Client: What stands out about this site?

Consultant: An arginine in a glycine-rich loop of the target, an SH3 domain-containing protein from Streptomyces. Our antibody Fv meets it with both acidic and nonpolar side chains. All structures and binding changes here are computed predictions, not observations.

Client: The target sequence is: MFSDGLRLRGGPGAHEPVWGQLYESDTLTVTECQGNWAHVRLEGRSAGGLRDGTVGWSASRYVLPAPVPEISRALPPGC

The starting Fv is: VH: QVQLQQPGTDLVKPGASVKLSCKASGYTFTSYWTHWVKQRPGQGLEWIGNINPEIGRINQNEKFKNKATLTVDKSSSTAYMHLSSLTSEDSAVYYCAIERYSREYWGQGTTLTVSS VL: DIVMTQSQKFMSTSVGDRVSVTCKASQNIGSNVAWYQQKPGQSPKALIYSASSRASGVPDRFTGSGSGTDFTLTISDVQSEDLTEYFCEQAPMLPFTFGGGTKLEIK

Folding the sequences together gives this model.
């Protein structure tokens, strides 16, 4: 998860538009899952310059149990 | 207490350049992206871009690609925006801002007037 | 770029009323909307982030709602200091963009 970052999308699917990138140093809260997709909220400073509190969808395998440090251990609905 | 200090006004001639400053205090300057926003009467607010003071990474609105250059000076905790080839379209209030702990802190803004 | 449209430039209201300011995004942005208040001669002040979360220190009379493309800032029990200008902002897609603003006036 280095040079390209993890895509943050507008919806739970590979066809959904990409809104931005998330990086290993980003702190994320997973709020729900739908299939292989996790809804995440950005907590605090973004390495990619996104606003604090930005929400969107990412492939769940990269955030549950992904190498994104600081992810909450609590499992949300659908996860 | 978080503060972003900007000069209140600047008067410049068309064709010149100006370097606007935003001096940070009350927080760790390198820990937060600094944003720049332009406001003209009747044009509303326009996001110019942001800069990560730790690593110098910049996201910039393409509209301002050839107009604005964002830099920082870590030693003085100051963000800068250089505006080039000034025209009357550049007359505006320019704000710097940060987001910290679900709050936004804005400078008071610099009113730039470009006049012959 | 995502266009944020505030269709009403001006709205009239009275102290004590309930008023709703609307904002429409040109494409789905989920809940990634912030609302700002700006008084004359002052910098913008963040009121709402993530469509419905109040920023620290913002009175309960300010509420935000909506998702997708249609968003609303509602001010209940309008106070005289609330008769000023409000902007929405989308934040998921760079460049971040603002609505054109809605100015609340005394009726």
């Amino acid at each position: 998860m280095f040079s390209d970052g993890l895509r943050l999308r507008g919806g739970p699917g590979a066809h959904e538009p990409v809104w931005g990138q998330l990086y290993e140093s980003d702190t994320l809260t997973v709020t729900e899952c739908q299939g292989n997709w996790a809804h995440v909220r950005l907590e605090g400073r973004s390495a990619g310059g996104l606003r604090d509190g930005t929400v969107g969808w990412s492939a769940s395998r990269y955030v549950l149990p992904a190498p994104v440090p600081e992810i909450s251990r609590a499992l949300p609905p659908g996860c | 207490q978080v503060q972003l200090q900007q000069p209140g006004t600047d008067l410049v001639k068309p064709g010149a350049s100006v370097k606007l400053s935003c001096k940070a205090s009350g927080y760790t300057f390198t820990s937060y992206w600094t944003h720049w926003v332009k406001q003209r009467p009747g044009q509303g607010l326009e996001w110019i871009g942001n800069i990560n003071p730790e690593i110098g990474r910049i996201n910039q609105n393409e509209k301002f690609k050839n107009k604005a250059t964002l830099t920082v000076d870590k030693s003085s905790s100051t963000a800068y925006m250089h505006l080039s080839s000034l025209t009357s379209e550049d007359s505006a209030v320019y704000y710097c801002a940060i987001e910290r702990y679900s709050r936004e802190y804005w400078g008071q803004g610099t009113t730039l007037t470009v006049s012959s | 770029d995502i266009v944020m449209t505030q269709s009403q430039k001006f709205m009239s209201t009275s102290v004590g009323d309930r008023v709703s300011v609307t904002c429409k995004a040109s494409q789905n942005i989920g809940s990634n909307v912030a609302w700002y208040q700006q008084k004359p001669g002052q910098s913008p002040k963040a009121l709402i982030y993530s469509a419905s979360s109040r920023a620290s220190g913002v009175p309960d009379r300010f509420t935000g709602s909506g998702s997708g493309t249609d968003f609303t800032l509602t001010i209940s029990d309008v106070q005289s200091e609330d008769l000023t200008e409000y902007f929405c902002e989308q934040a998921p897609m760079l460049p971040f963009t603002f609505g054109g603003g809605t100015k609340l006036e005394i009726k």

Consultant: Numbering runs sequentially along each chain. Binder residues carry VH or VL; the rest, like that arginine, R51, are the target's. The baseline is the best design so far.

Client: VH E54, in CDR-H2, forms a salt bridge with R45. I can only fund variants that improve binding. Does VH E54D qualify?

Consultant: It doesn't; predicted binding is flat. The shorter acid makes no steady contact, so that bridge seems dispensable.

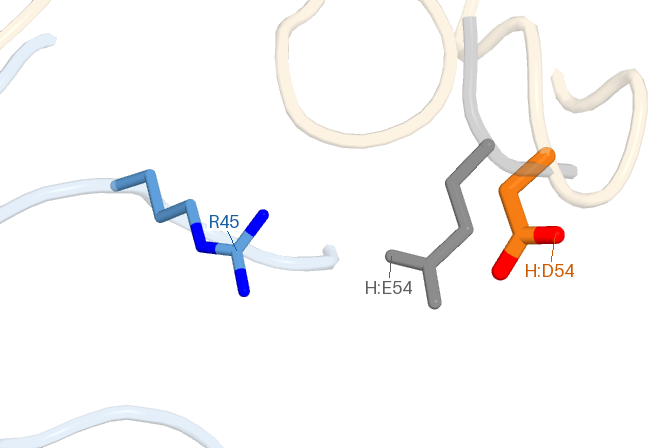
VH E54D near R45, with the old side chain gray, the new one orange and target residues blue. Only one of the repeated predictions is pictured each time, with dashes for its possible hydrogen bonds; some don't hold up in repeat predictions, and the text doesn't count them.

Client: VH S31 hydrogen-bonds to R45 through its backbone, and VL I29 grazes W19. How does predicted affinity change with VH S31E plus VL I29F?

Consultant: It falls. The model cannot place this variant reliably, so the cause is unclear.

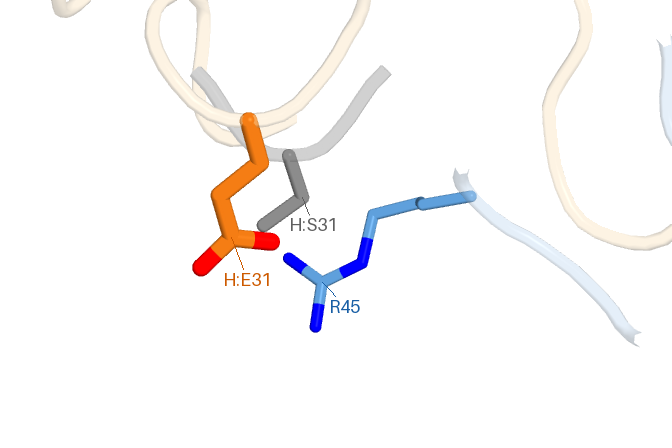
VH S31E near R45.

Client: VL F96, in CDR-L3, rests against R51. Does VL F96S gain or lose affinity?

Consultant: It loses heavily in the prediction, with no dependable pose. Serine probably cannot replace the broad face that supports the arginine.

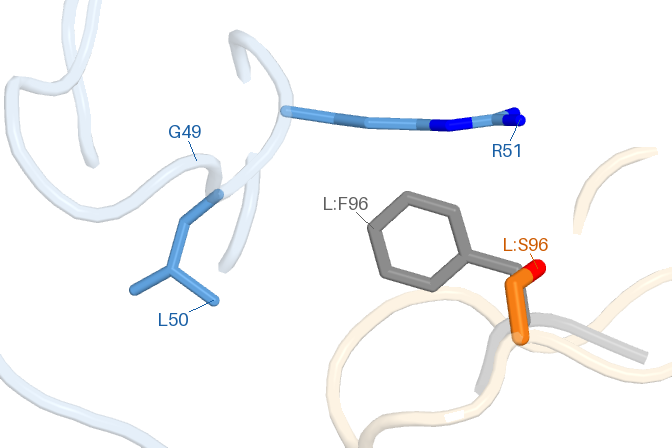
VL F96S with G49, L50 and R51.

Client: Nearby VL L94 has no steady contact. Does VL L94F make the binder stickier?

Consultant: Yes, it is predicted to be stickier, and becomes the baseline. The ring lies against G49 and L50, probably because glycine leaves the backbone open to a flat side chain.

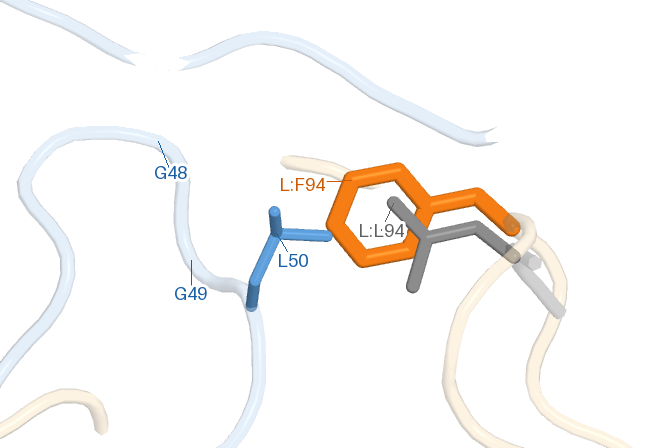
VL L94F with G48, G49 and L50.

Client: VL S31 skims V55. Pair VL S31N with VL F94L, which removes that ring: gain, loss or wash?

Consultant: A predicted loss. VL N31 only brushes G53 and V55, while the leucine holds L50 but not G49. Other contacts shift too, including a lost bond from VL S50 to G53, so the missing ring is only one suspect.

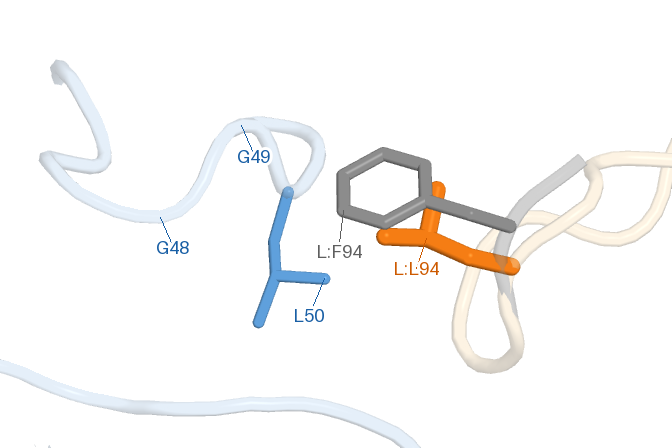
VL F94L with G48, G49 and L50.

Client: VH Y32 grazes R45, and VL S50 in CDR-L2 hydrogen-bonds to the G53 backbone. Does VH Y32N with VL S50K earn a place in my budget?

Consultant: No, predicted binding goes down. VH N32 still grazes R45. The lysine rests on G53 without the bond and brings positive charge near R41, a plausible penalty.

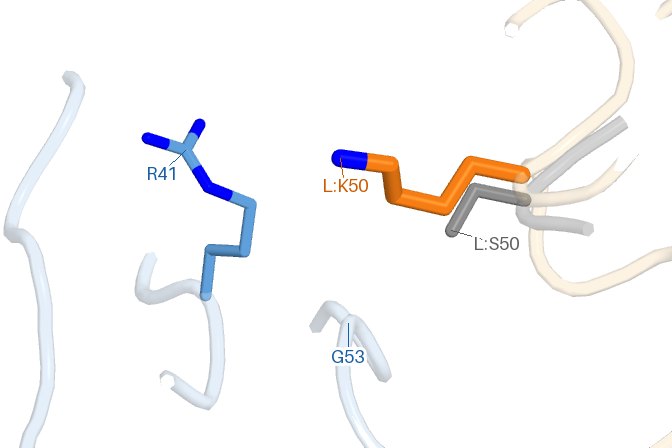
VL S50K with R41 and G53.

Client: VL P92 sits against W19, and VL S31 skims V55. What do VL P92W and VL S31L do to predicted affinity?

Consultant: It falls sharply, and the pose is uncertain. Replacing proline with tryptophan may crowd W19 or reshape CDR-L3, but this pair cannot separate the edits.

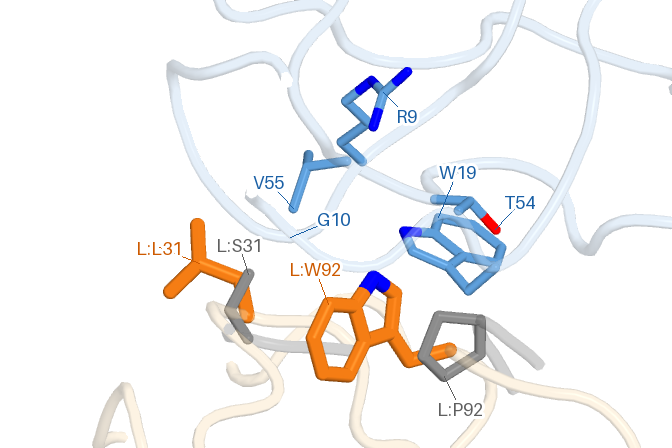
VL P92W and VL S31L with W19, T54 and V55.

Client: VL N28 brushes G10 and W19; VL F94 covers G49 and L50. Is affinity gained or lost with VL N28F plus VL F94L?

Consultant: Lost, the model says. VL F28 settles against W19, but VL L94 merely grazes W19 and leaves G49 and L50. That fits the ring at VL 94 mattering.

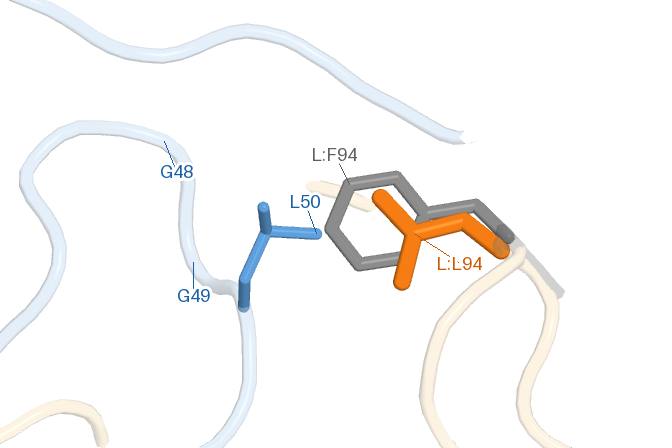
VL F94L with G48, G49 and L50.

Client: VH E99, in CDR-H3, lies against R51 and D52, bonding to the D52 backbone despite their like charges. Is VH E99Y stickier?

Consultant: No, it is predicted to be less sticky. Tyrosine keeps only R51, although VL Y36 gains a hydrogen bond to that arginine. The backbone bond and an acid beside R51 apparently outweigh the repulsion.

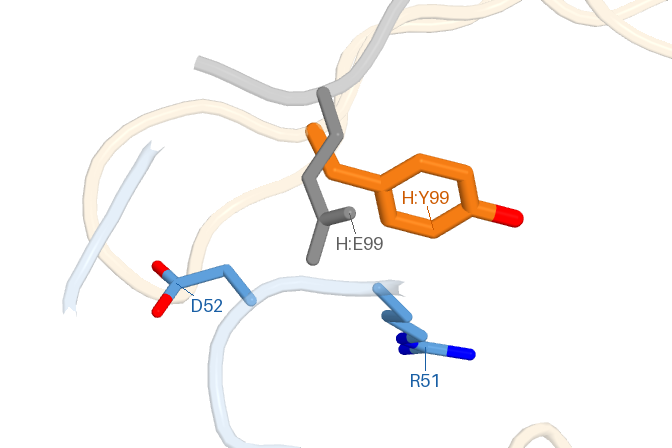
VH E99Y with R51 and D52.

Client: VH N52 just reaches R45, and VL G30 just reaches W19. Quick check on VH N52D with VL G30A: gain, loss or wash?

Consultant: A predicted gain, and both carry forward. The aspartate takes over the R45 salt bridge from VH E54, while the alanine brushes W19 and V55. A better-placed acid may explain it, though either edit could contribute.

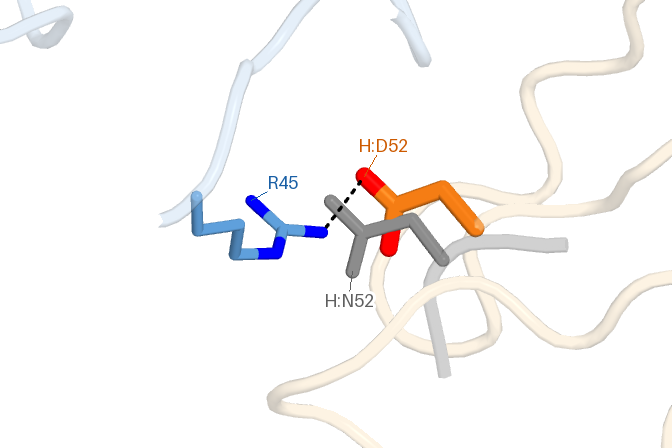
VH N52D near R45.

Client: VH R57 leans on Y23 and bonds to the A47 backbone; VL A91 lies against R51. Does VH R57K with VL A91Y qualify for funding?

Consultant: It qualifies; predicted binding goes up, and both join the baseline. The lysine hydrogen-bonds to Y23, the tyrosine spans R51 and T54, and framework residue VL Y36 bonds to R51. Enclosing the arginine more fully may help, but the credit cannot be divided.

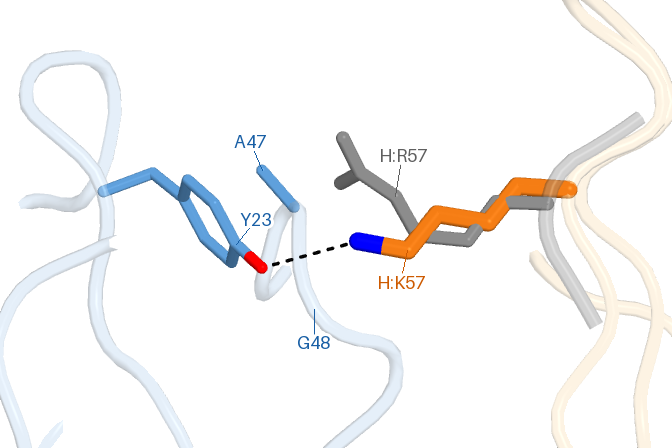
VH R57K with Y23, A47 and G48.

Client: VH K57 now bonds to Y23, and VL F94 covers G49 and L50. Describe predicted affinity after VH K57W and VL F94H.

Consultant: It falls. Tryptophan rests on Y23 without the bond. Histidine keeps both contacts and adds a bond to the G49 backbone, yet VL F96 loses R51. Those losses may outweigh the new bond.

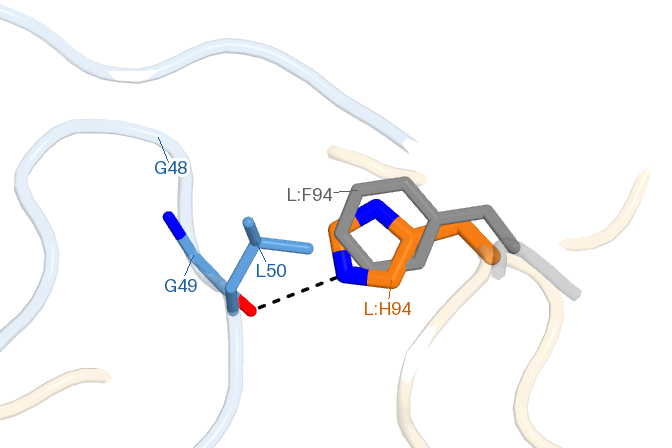
VL F94H with G48, G49 and L50.

Client: VH D52 bridges to R45, and VL M93 lies on W19. Does VH D52Y with VL M93Y gain or lose?

Consultant: It loses a great deal of predicted affinity. VL Y93 still meets W19, but the bridge goes, as do the contacts of VH W33 with R45 and VH K57 with Y23. VL S50 regains its G53 bond. Removing the acid is the likelier cause.

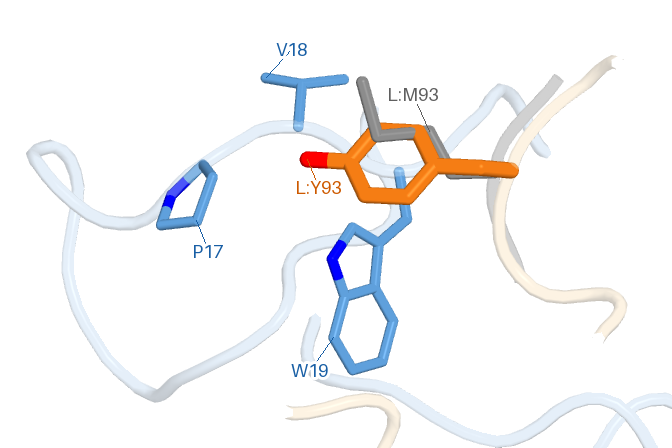
VL M93Y with P17, V18 and W19.

Client: VL S31 still skims V55. Is VL S31L alone stickier?

Consultant: No, about equally sticky in the model. Leucine finds no steady contact. That points to VL P92W as the problem in their earlier pairing, though the baseline has since changed.

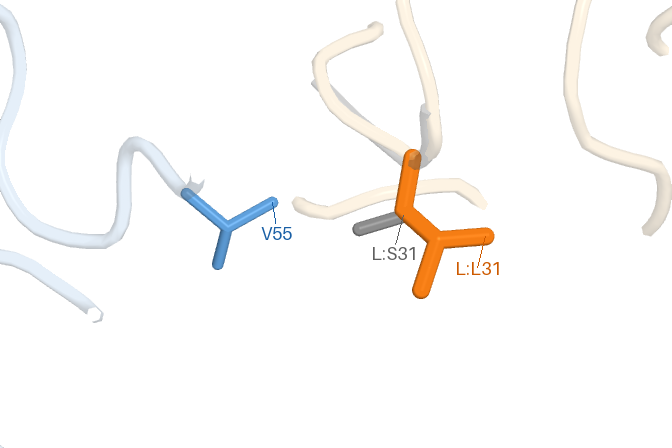
VL S31L near V55.

Client: VL I29 grazes W19, and VL Y91 spans R51 and T54. VL I29Y with VL Y91W: gain, loss or wash?

Consultant: A large predicted loss. VL Y29 still grazes W19, and tryptophan keeps both contacts while adding a hydrogen bond to T54. The contacts don't explain the drop.

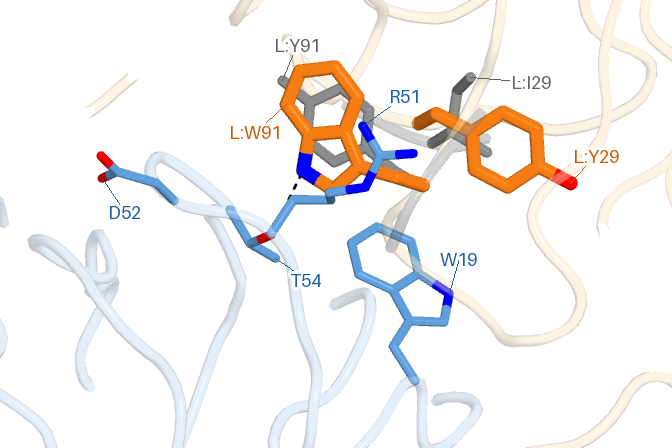
VL Y91W and VL I29Y with W19, R51 and T54.

Client: VL Y91 and VL F96 both flank R51. Does VL Y91L with VL F96L make my budget?

Consultant: It doesn't; predicted binding drops steeply. Both leucines touch R51, but the T54 contact goes. Aromatic faces can attract arginine's positive charge as leucine cannot, which may be the difference.

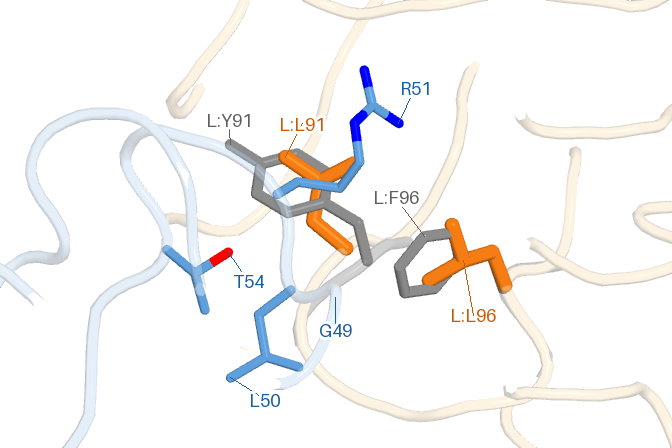
VL Y91L and VL F96L with L50, R51 and T54.

Client: VH S31 bonds to R45 through its backbone; VL A30 brushes W19 and V55. What happens to predicted affinity with VH S31I and VL A30L?

Consultant: It holds steady, so the baseline stays. The backbone bond survives, as it needs no particular side chain. Leucine sits more fully against W19 and V55, and VL N32 meets V55, without evident benefit.

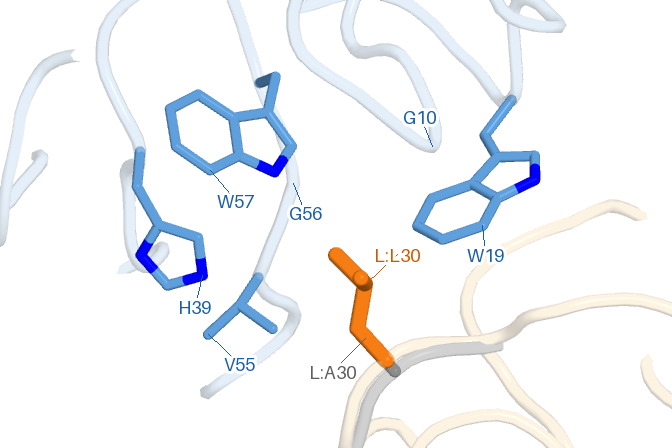
VL A30L with G10, W19 and V55.

Client: VH N50 hydrogen-bonds to the G49 backbone, and VL P92 sits against W19. Is affinity gained or lost with VH N50R plus VL P92E?

Consultant: Much is lost in the prediction, and no reliable pose emerges. A long positive side chain near R51 could be responsible, as could losing the proline.

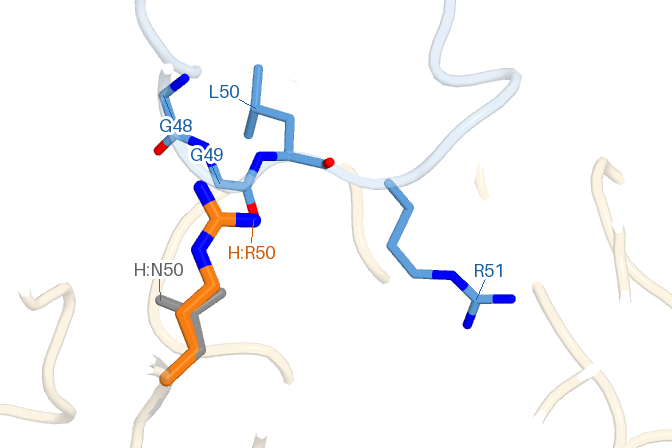
VH N50R, laid onto the baseline's pose, with G48, G49, L50 and R51.

Client: Which design is best overall?

Consultant: The one carrying VH N52D and R57K with VL G30A, A91Y and L94F. Its predicted binding is far better than the start's, with a confidently modelled interface.

Its sequence is: VH: QVQLQQPGTDLVKPGASVKLSCKASGYTFTSYWTHWVKQRPGQGLEWIGNIDPEIGKINQNEKFKNKATLTVDKSSSTAYMHLSSLTSEDSAVYYCAIERYSREYWGQGTTLTVSS VL: DIVMTQSQKFMSTSVGDRVSVTCKASQNIASNVAWYQQKPGQSPKALIYSASSRASGVPDRFTGSGSGTDFTLTISDVQSEDLTEYFCEQYPMFPFTFGGGTKLEIK

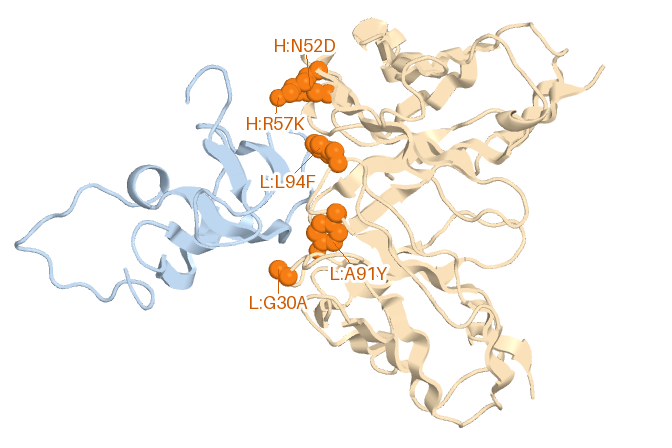
The final complex, target pale blue and binder pale orange, with side chains that differ from the start as orange spheres.

Client: So what does this target want?

Consultant: The predictions favor surrounding R51 with acids and rings: salt bridges from VH E99, VH E104 and VL E89, aromatic faces from VL Y91 and VL F96, and a hydrogen bond from VL Y36. They favor phenylalanine at VL 94 over G49 and L50, and an acid at VH 52 for R45.

VH W33, VH N50 and VH N59 supply hydrogen bonds to the loop's backbone, VH K57 bonds to Y23, and VL P92 and VL M93 give W19 a nonpolar surface.

Avoid removing the rings at VL 94 and VL 96 or the acid at VH 99. On the weaker evidence of paired edits, also avoid replacing VL P92, VL Y91 or VH D52, putting a ring at VL 29, or adding positive charge at VH 50 or VL 50.